Nanobody variants against a bacterial DUF2750 domain-containing protein

A loop tryptophan marked the site on the target, a bacterial DUF2750 domain-containing protein, alongside hydrophobic strand residues and an acid-rich helical stretch. All structures and binding effects here were computed, not measured.

Target: MTKLTADIKANSELFVEETKDTQQVWGLCNEEGDWLSVDSSEFEESEVMPFWSNEADAAVHCVDEWAEFSAVMIPLDVFVEDWMITLAEDGVLVGLNWTAQLEGSEVEPSDVAKMYL

Starting nanobody: QVQLVESGGGLVQAGGSLRLSCAASGFTSRLDTDAWFRRAPGKEREFVAAIDILLGRTYYTDSVKGRFTISRDHAKNTVSLQMNSLRPEDTAVYYCARKLRAWGRLVAENFDYWGQGTRVTVSA

Computed backbone of the complex, before any changes:
Amino acid sequence: MTKLTADIKANSELFVEETKDTQQVWGLCNEEGDWLSVDSSEFEESEVMPFWSNEADAAVHCVDEWAEFSAVMIPLDVFVEDWMITLAEDGVLVGLNWTAQLEGSEVEPSDVAKMYL
Amino acid sequence: QVQLVESGGGLVQAGGSLRLSCAASGFTSRLDTDAWFRRAPGKEREFVAAIDILLGRTYYTDSVKGRFTISRDHAKNTVSLQMNSLRPEDTAVYYCARKLRAWGRLVAENFDYWGQGTRVTVSA
Repeated sequence: MTKLTADIKANSELFVEETKDTQQVWGLCNEEGDWLSVDSSEFEESEVMPFWSNEADAAVHCVDEWAEFSAVMIPLDVFVEDWMITLAEDGVLVGLNWTAQLEGSEVEPSDVAKMYL
Repeated sequence: QVQLVESGGGLVQAGGSLRLSCAASGFTSRLDTDAWFRRAPGKEREFVAAIDILLGRTYYTDSVKGRFTISRDHAKNTVSLQMNSLRPEDTAVYYCARKLRAWGRLVAENFDYWGQGTRVTVSA
């Protein structure tokens, strides 16, 4: 059962809590090596790459137009140390624990990294 | 500076096997993706196979699935392509390449480093 709710702030806090526990982050990747990103709802001309703190919450999105994607694990240290730096260089925002309705935060990669200090 | 050197190309009969190897020197990031591309005479380079260095996930173009296997030897910093059940249409120059991101499409313009290529010829 998902712990995600309509409370976007609580979902972002849960992301940090659960990833610290499991040391795992989940993104969406297809068999062609494409990682899912979408247009930002808050910032014109920006993309957002969403991530989840557990596999099941990511996997619910792998339907319809996203049926080609699967939940794929990224080790937390790789996510924080490597992915956040490189996403920042590419100007890509991070989505944290978006709900099944694709509602959630869009956060700068550097701010995401600070959540683990 | 990253350098990539392919080896293992040659002439082989249809139905045969070859193993290509790519020796990498220089820095390797946990985000890098290693791949094989090929260029047949008169054609554009096309994606063949890729492997994520850290995650170990593998990707294949449809025409080679079940026949080719990409693998990485971390200790030797090499990536290999085992090619079985070879067909004349597999004849091409094969290139080792490295992409500096785990994301982004597996197309040639997203790869930053390239080897010089090794020729594979599959005779009928």

Numbering runs sequentially along each chain rather than following an antibody scheme, and all changes were in the binder. Initially, binder Trp103 lay among target Trp35, Met49, Trp83, Thr86 and Leu87, while binder Arg30 and Arg101 paired with acidic helix residues. Each trial modified the incumbent, the best design up to that point.

Trial 1. The Leu55→Tyr mutant, in CDR2, looked like a wash in the prediction and was not kept. Packing against target Trp35 gave way to a hydrogen bond with the target Met73 backbone, and binder Arg105 gained a backbone hydrogen bond to target Asp34. Gains and losses apparently balanced.

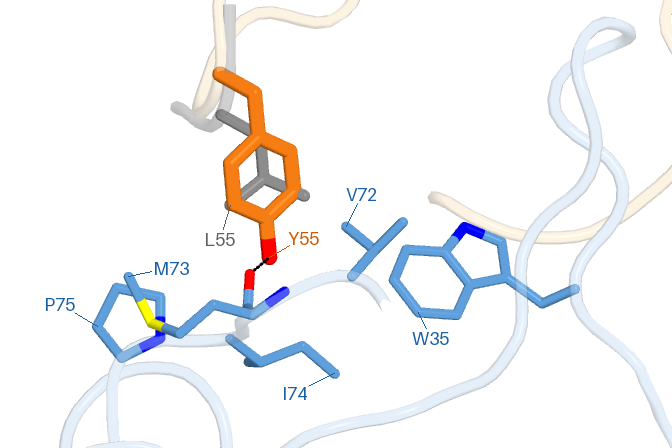
Leu55→Tyr, old side chain gray and new orange, with target Trp35, Val72 and Met73 in blue. Throughout, dashed lines are the polar contacts of just the one model drawn; the text follows the consensus of the predictions, so the two can differ.

Trial 2. Given Trp103→Asn in CDR3, the binder was expected to bind far worse. Tryptophan had filled the hydrophobic pocket and hydrogen-bonded to target Asp90. The variant could not be placed reliably, plausibly because a small amide cannot replace a broad ring.

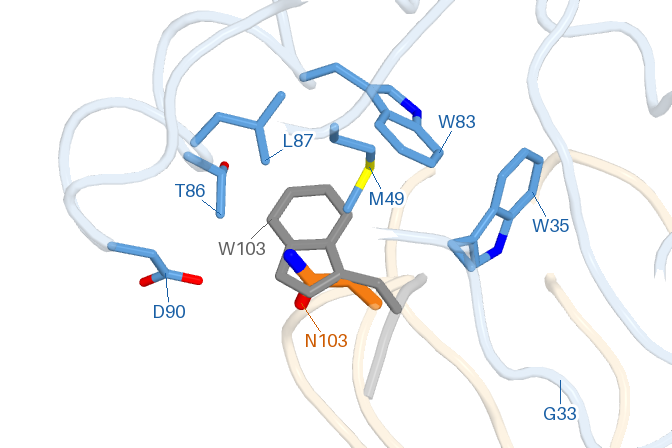
Trp103→Asn overlaid on the earlier pose, with target Trp35, Met49, Trp83 and Asp90.

Trial 3. Arg105→Asn in CDR3 was predicted to preserve affinity, and the incumbent stayed. Both side chains only grazed target Asp34. Binder Leu55 lost its packing against target Trp35, and binder Arg101 its salt bridge to target Glu89, without evident cost.

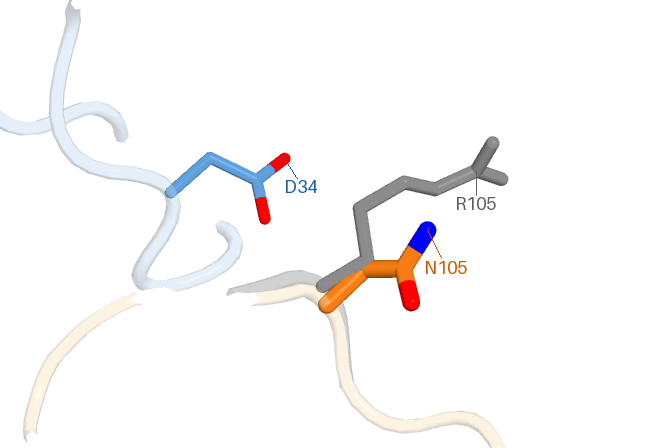
Arg105→Asn beside target Asp34.

Trial 4. The Trp103→Ser mutant looked like a step backward in predicted binding. No dependable placement emerged. Like asparagine, serine is probably too small and polar to reproduce the packing against target Trp35, Met49 and Trp83.

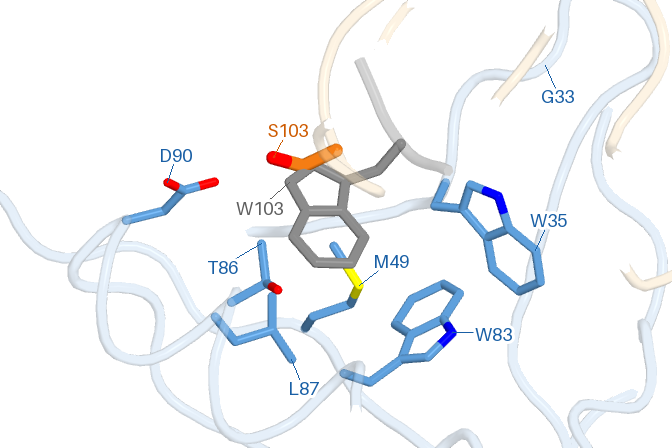
Trp103→Ser overlaid on the earlier pose, with target Trp35, Trp83 and Leu87.

Trial 5. With Arg105→Lys, the binder was expected to bind better, and the change was carried forward. Lysine turned a marginal contact with target Asp34 into a salt bridge, and binder Arg101 added packing against target Asp90. Since charge was unchanged, the shorter side chain may simply have fitted better.

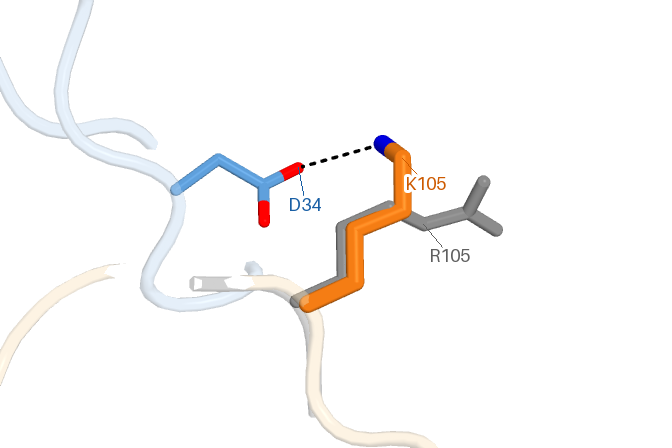
Arg105→Lys beside target Asp34.

Trial 6. Arg30→Tyr, Tyr59→Phe and Arg101→Leu, one in each CDR, were together predicted to reduce affinity sharply. Arg30 had formed salt bridges with target Asp77, Glu81 and Asp82, and Arg101 with target Glu89 and Asp90; Tyr59 had rested against the target's Glu31–Gly33 loop. The variant's position was uncertain. Lost charge pairing was a likely cause, though no change was isolated.

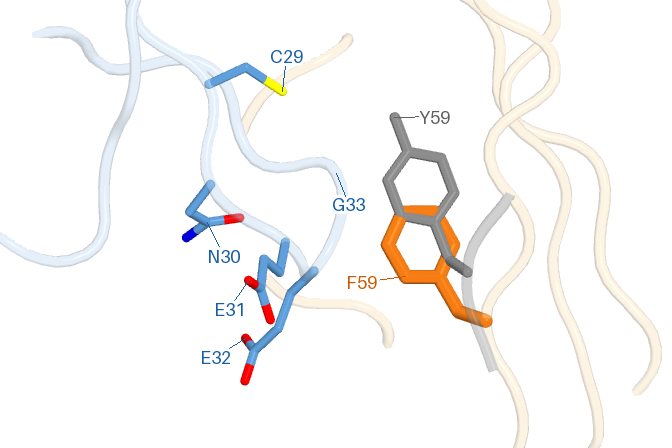
Tyr59→Phe with target Glu31, Glu32 and Gly33.

Trial 7. The mutant combining Arg30→Tyr and Tyr59→Ile looked like a large step backward in the prediction. It lacked a reliable placement even with Arg101 intact, suggesting that the Arg30 salt bridges, the Tyr59 loop packing or both mattered.

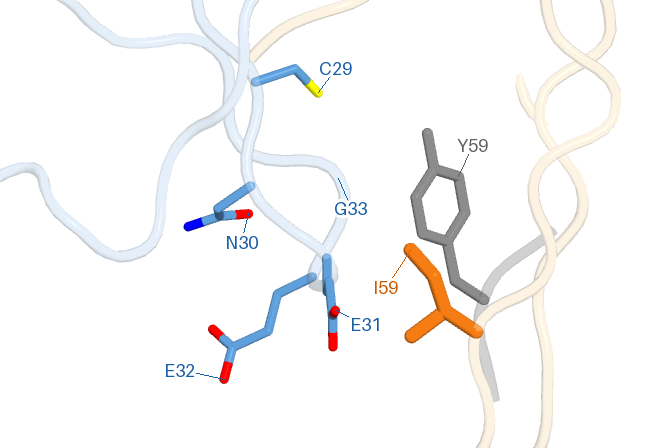
Tyr59→Ile with target residues Cys29 through Gly33.

Trial 8. Given Leu31→His in CDR1 and Leu100→Arg in CDR3, the binder was expected to bind better and became the incumbent. Leu100 had only brushed target Thr86, whereas Arg100 formed a salt bridge with target Glu89. His31 kept leucine's packing against target Asp82 but not Trp83 or Thr86. Binder Leu54 also lost packing against target Pro75 and Val78, and binder Tyr59 against target Glu31. The new charge pair may have outweighed these losses, but neither change was tested alone.

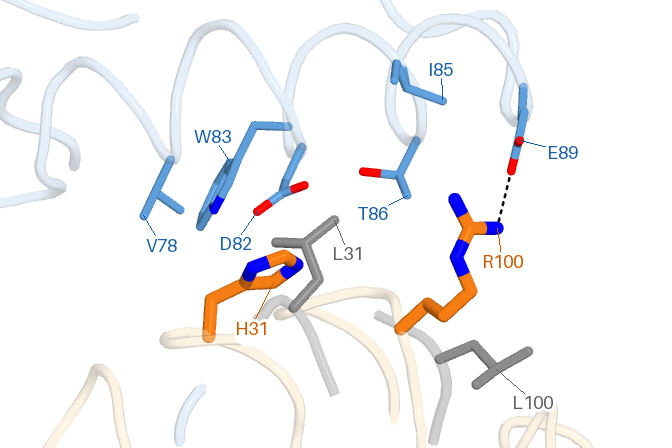
Leu31→His and Leu100→Arg with target Asp82, Trp83, Thr86 and Glu89.

Trial 9. Arg101→His was predicted to reduce affinity relative to the incumbent. Histidine still touched target Thr86 but lost the salt bridges to target Glu89 and Asp90. Shorter and mostly uncharged, it presumably suited this acidic patch poorly.

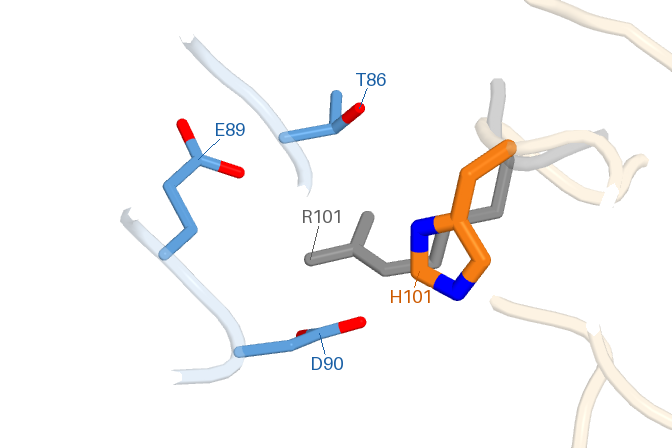
Arg101→His with target Thr86, Glu89 and Asp90.

Trial 10. Tyr59→Ile alone looked like a setback for modelled binding. In the incumbent, tyrosine merely skimmed target Glu31, Glu32 and Gly33; isoleucine made no lasting contact, while binder Ala102 gained packing against target Trp35. These small differences did not clearly explain the result.

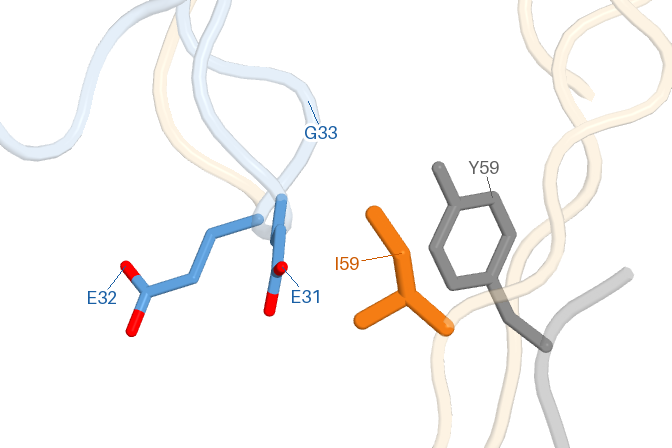
Tyr59→Ile with target Glu31, Glu32 and Gly33.

Trial 11. With Arg57→Thr in CDR2, plus Arg100→Thr and Arg101→Glu, the binder was expected to bind far worse. Arg57 had hydrogen-bonded to the target Asn30 backbone, and the other arginines had paired with target Glu89 and Asp90. No trustworthy complex emerged. Removing positive charges while adding a carboxylate near these acids probably contributed.

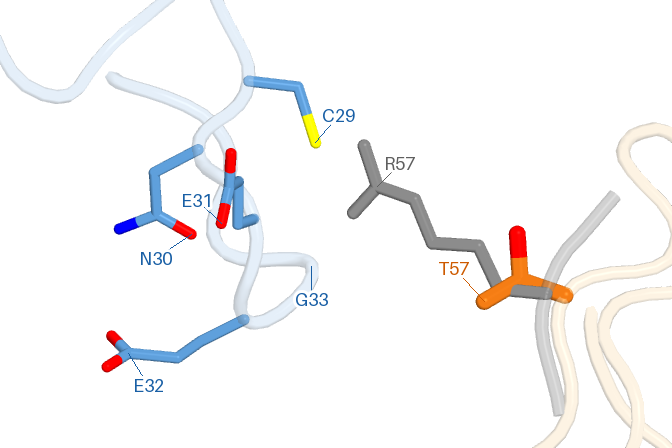
Arg57→Thr overlaid on the earlier pose, with target Cys29 through Gly33.

Trial 12. Arg30→Gly, Leu54→His and Arg101→Val were together predicted to reduce affinity greatly. The arginines' salt bridges to target Asp77, Glu89 and Asp90 disappeared, and the binder shifted. In CDR2, His54 exchanged leucine's contact with target Trp83 for packing against target Val78 and a hydrogen bond to target Asp82. Neither these contacts nor new packing elsewhere appeared to compensate.

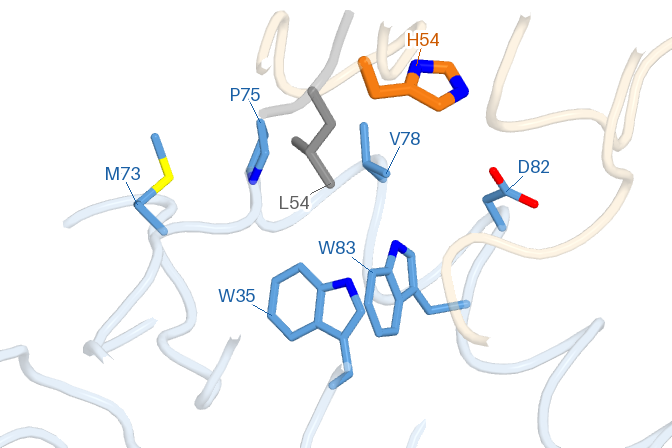
Leu54→His with target Val78, Asp82 and Trp83.

Trial 13. The mutant carrying His31→Leu, Ile53→Leu and Trp103→Phe looked like a major setback in the prediction. It could not be positioned with confidence. His31 had lain against target Asp82, while Ile53 in CDR2 had no stable target contact. Phenylalanine cannot supply tryptophan's hydrogen bond to target Asp90, a possible cause that this combination did not isolate.

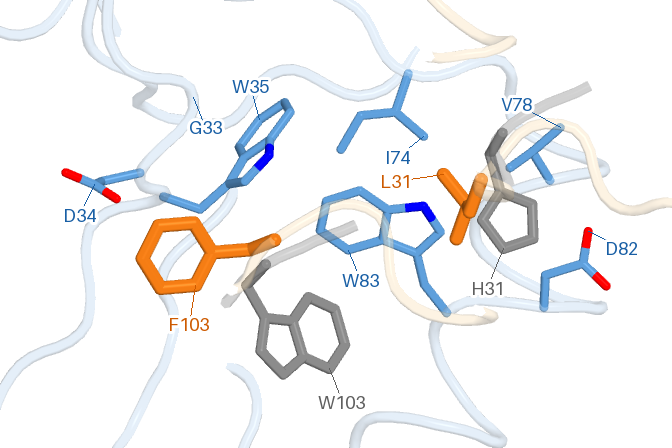
Trp103→Phe and His31→Leu overlaid on the earlier pose, with target Trp35, Asp82 and Trp83.

Trial 14. Given Ser29→Tyr in CDR1, Leu55→Tyr and Trp103→Tyr, the binder was expected to bind far better, and all three were kept. Tyr29 lay against target Asp82 and Ile85, where serine had scarcely reached Asp82. Tyr55 replaced glancing contacts with packing against target Trp35, Val72 and Met73, plus a hydrogen bond to the Met73 backbone. Tyr103 retained the pocket contacts and the bond to target Asp90, adding hydrogen bonds to target Thr86 and the Thr86 and Leu87 backbone. Binder Arg30 and His31 also gained hydrogen bonds, while binder Arg57 lost its own. Rings bearing hydroxyls seemed to suit this mixed surface, but no single change could be credited; Leu55→Tyr alone had been neutral in the starting design.

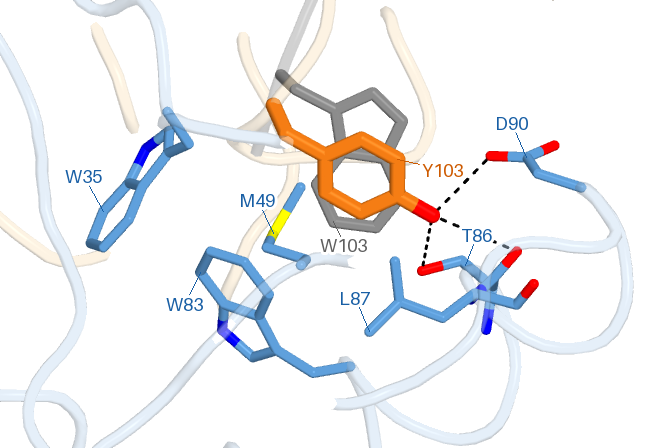
Trp103→Tyr with target Trp35, Met49, Trp83, Thr86, Leu87 and Asp90.

Trial 15. His31→Arg with Tyr59→Lys was predicted to reduce affinity steeply, and the incumbent stayed. His31 had nestled against target Asp82, Trp83 and Thr86, hydrogen-bonding to the last, and Tyr59 against target Glu32 and Gly33. The variant had no reliable placement, suggesting that flexible cations could not replace ring packing at one or both positions, despite nearby acids.

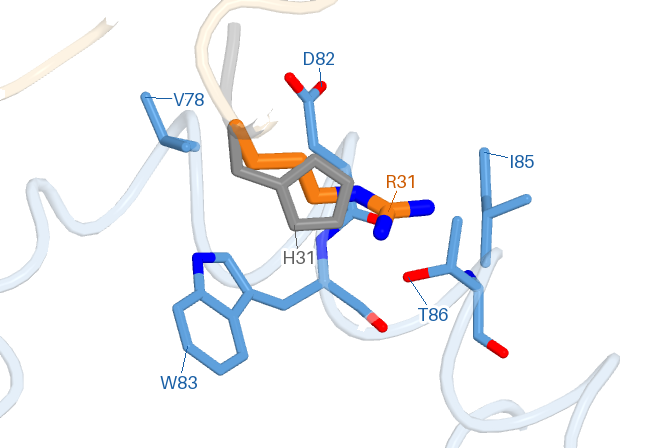
His31→Arg overlaid on the earlier pose, with target Asp82, Trp83 and Thr86.

The best design came from trial 14 and was predicted to bind far better than the start, with a confidently modelled interface. It carried Ser29→Tyr, Leu31→His, Leu55→Tyr, Leu100→Arg, Trp103→Tyr and Arg105→Lys.

Final nanobody: QVQLVESGGGLVQAGGSLRLSCAASGFTYRHDTDAWFRRAPGKEREFVAAIDILYGRTYYTDSVKGRFTISRDHAKNTVSLQMNSLRPEDTAVYYCARKRRAYGKLVAENFDYWGQGTRVTVSA

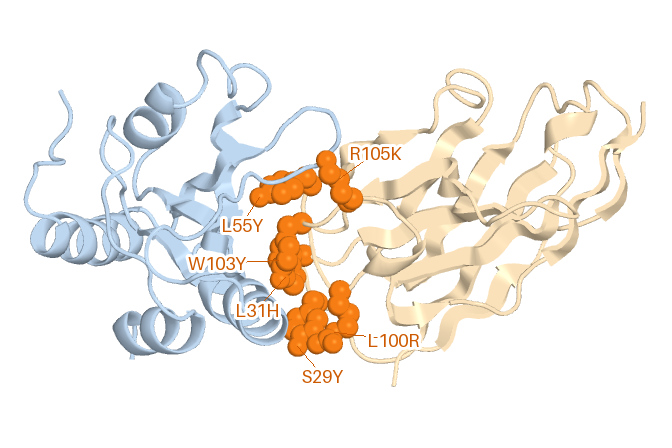
The final complex, target pale blue and binder pale orange, with side chains that differ from the start as orange spheres.

The predictions favored a hydrogen-bonding aromatic residue, tyrosine or tryptophan, at binder position 103, in the pocket lined by target Trp35, Met49 and Trp83. Around it, they favored cations placed against target acids: arginine at binder positions 30, 100 and 101, and lysine at 105. Binder tyrosines at 29, 55 and 59 and histidine at 31 completed the preferred surface, although support for positions 29, 30, 31, 55 and 100 came only from combined changes. The predictions argued against small polar residues at 103, isoleucine at 59, removing the salt-bridging arginines, and adding positive charge at the expense of packed rings.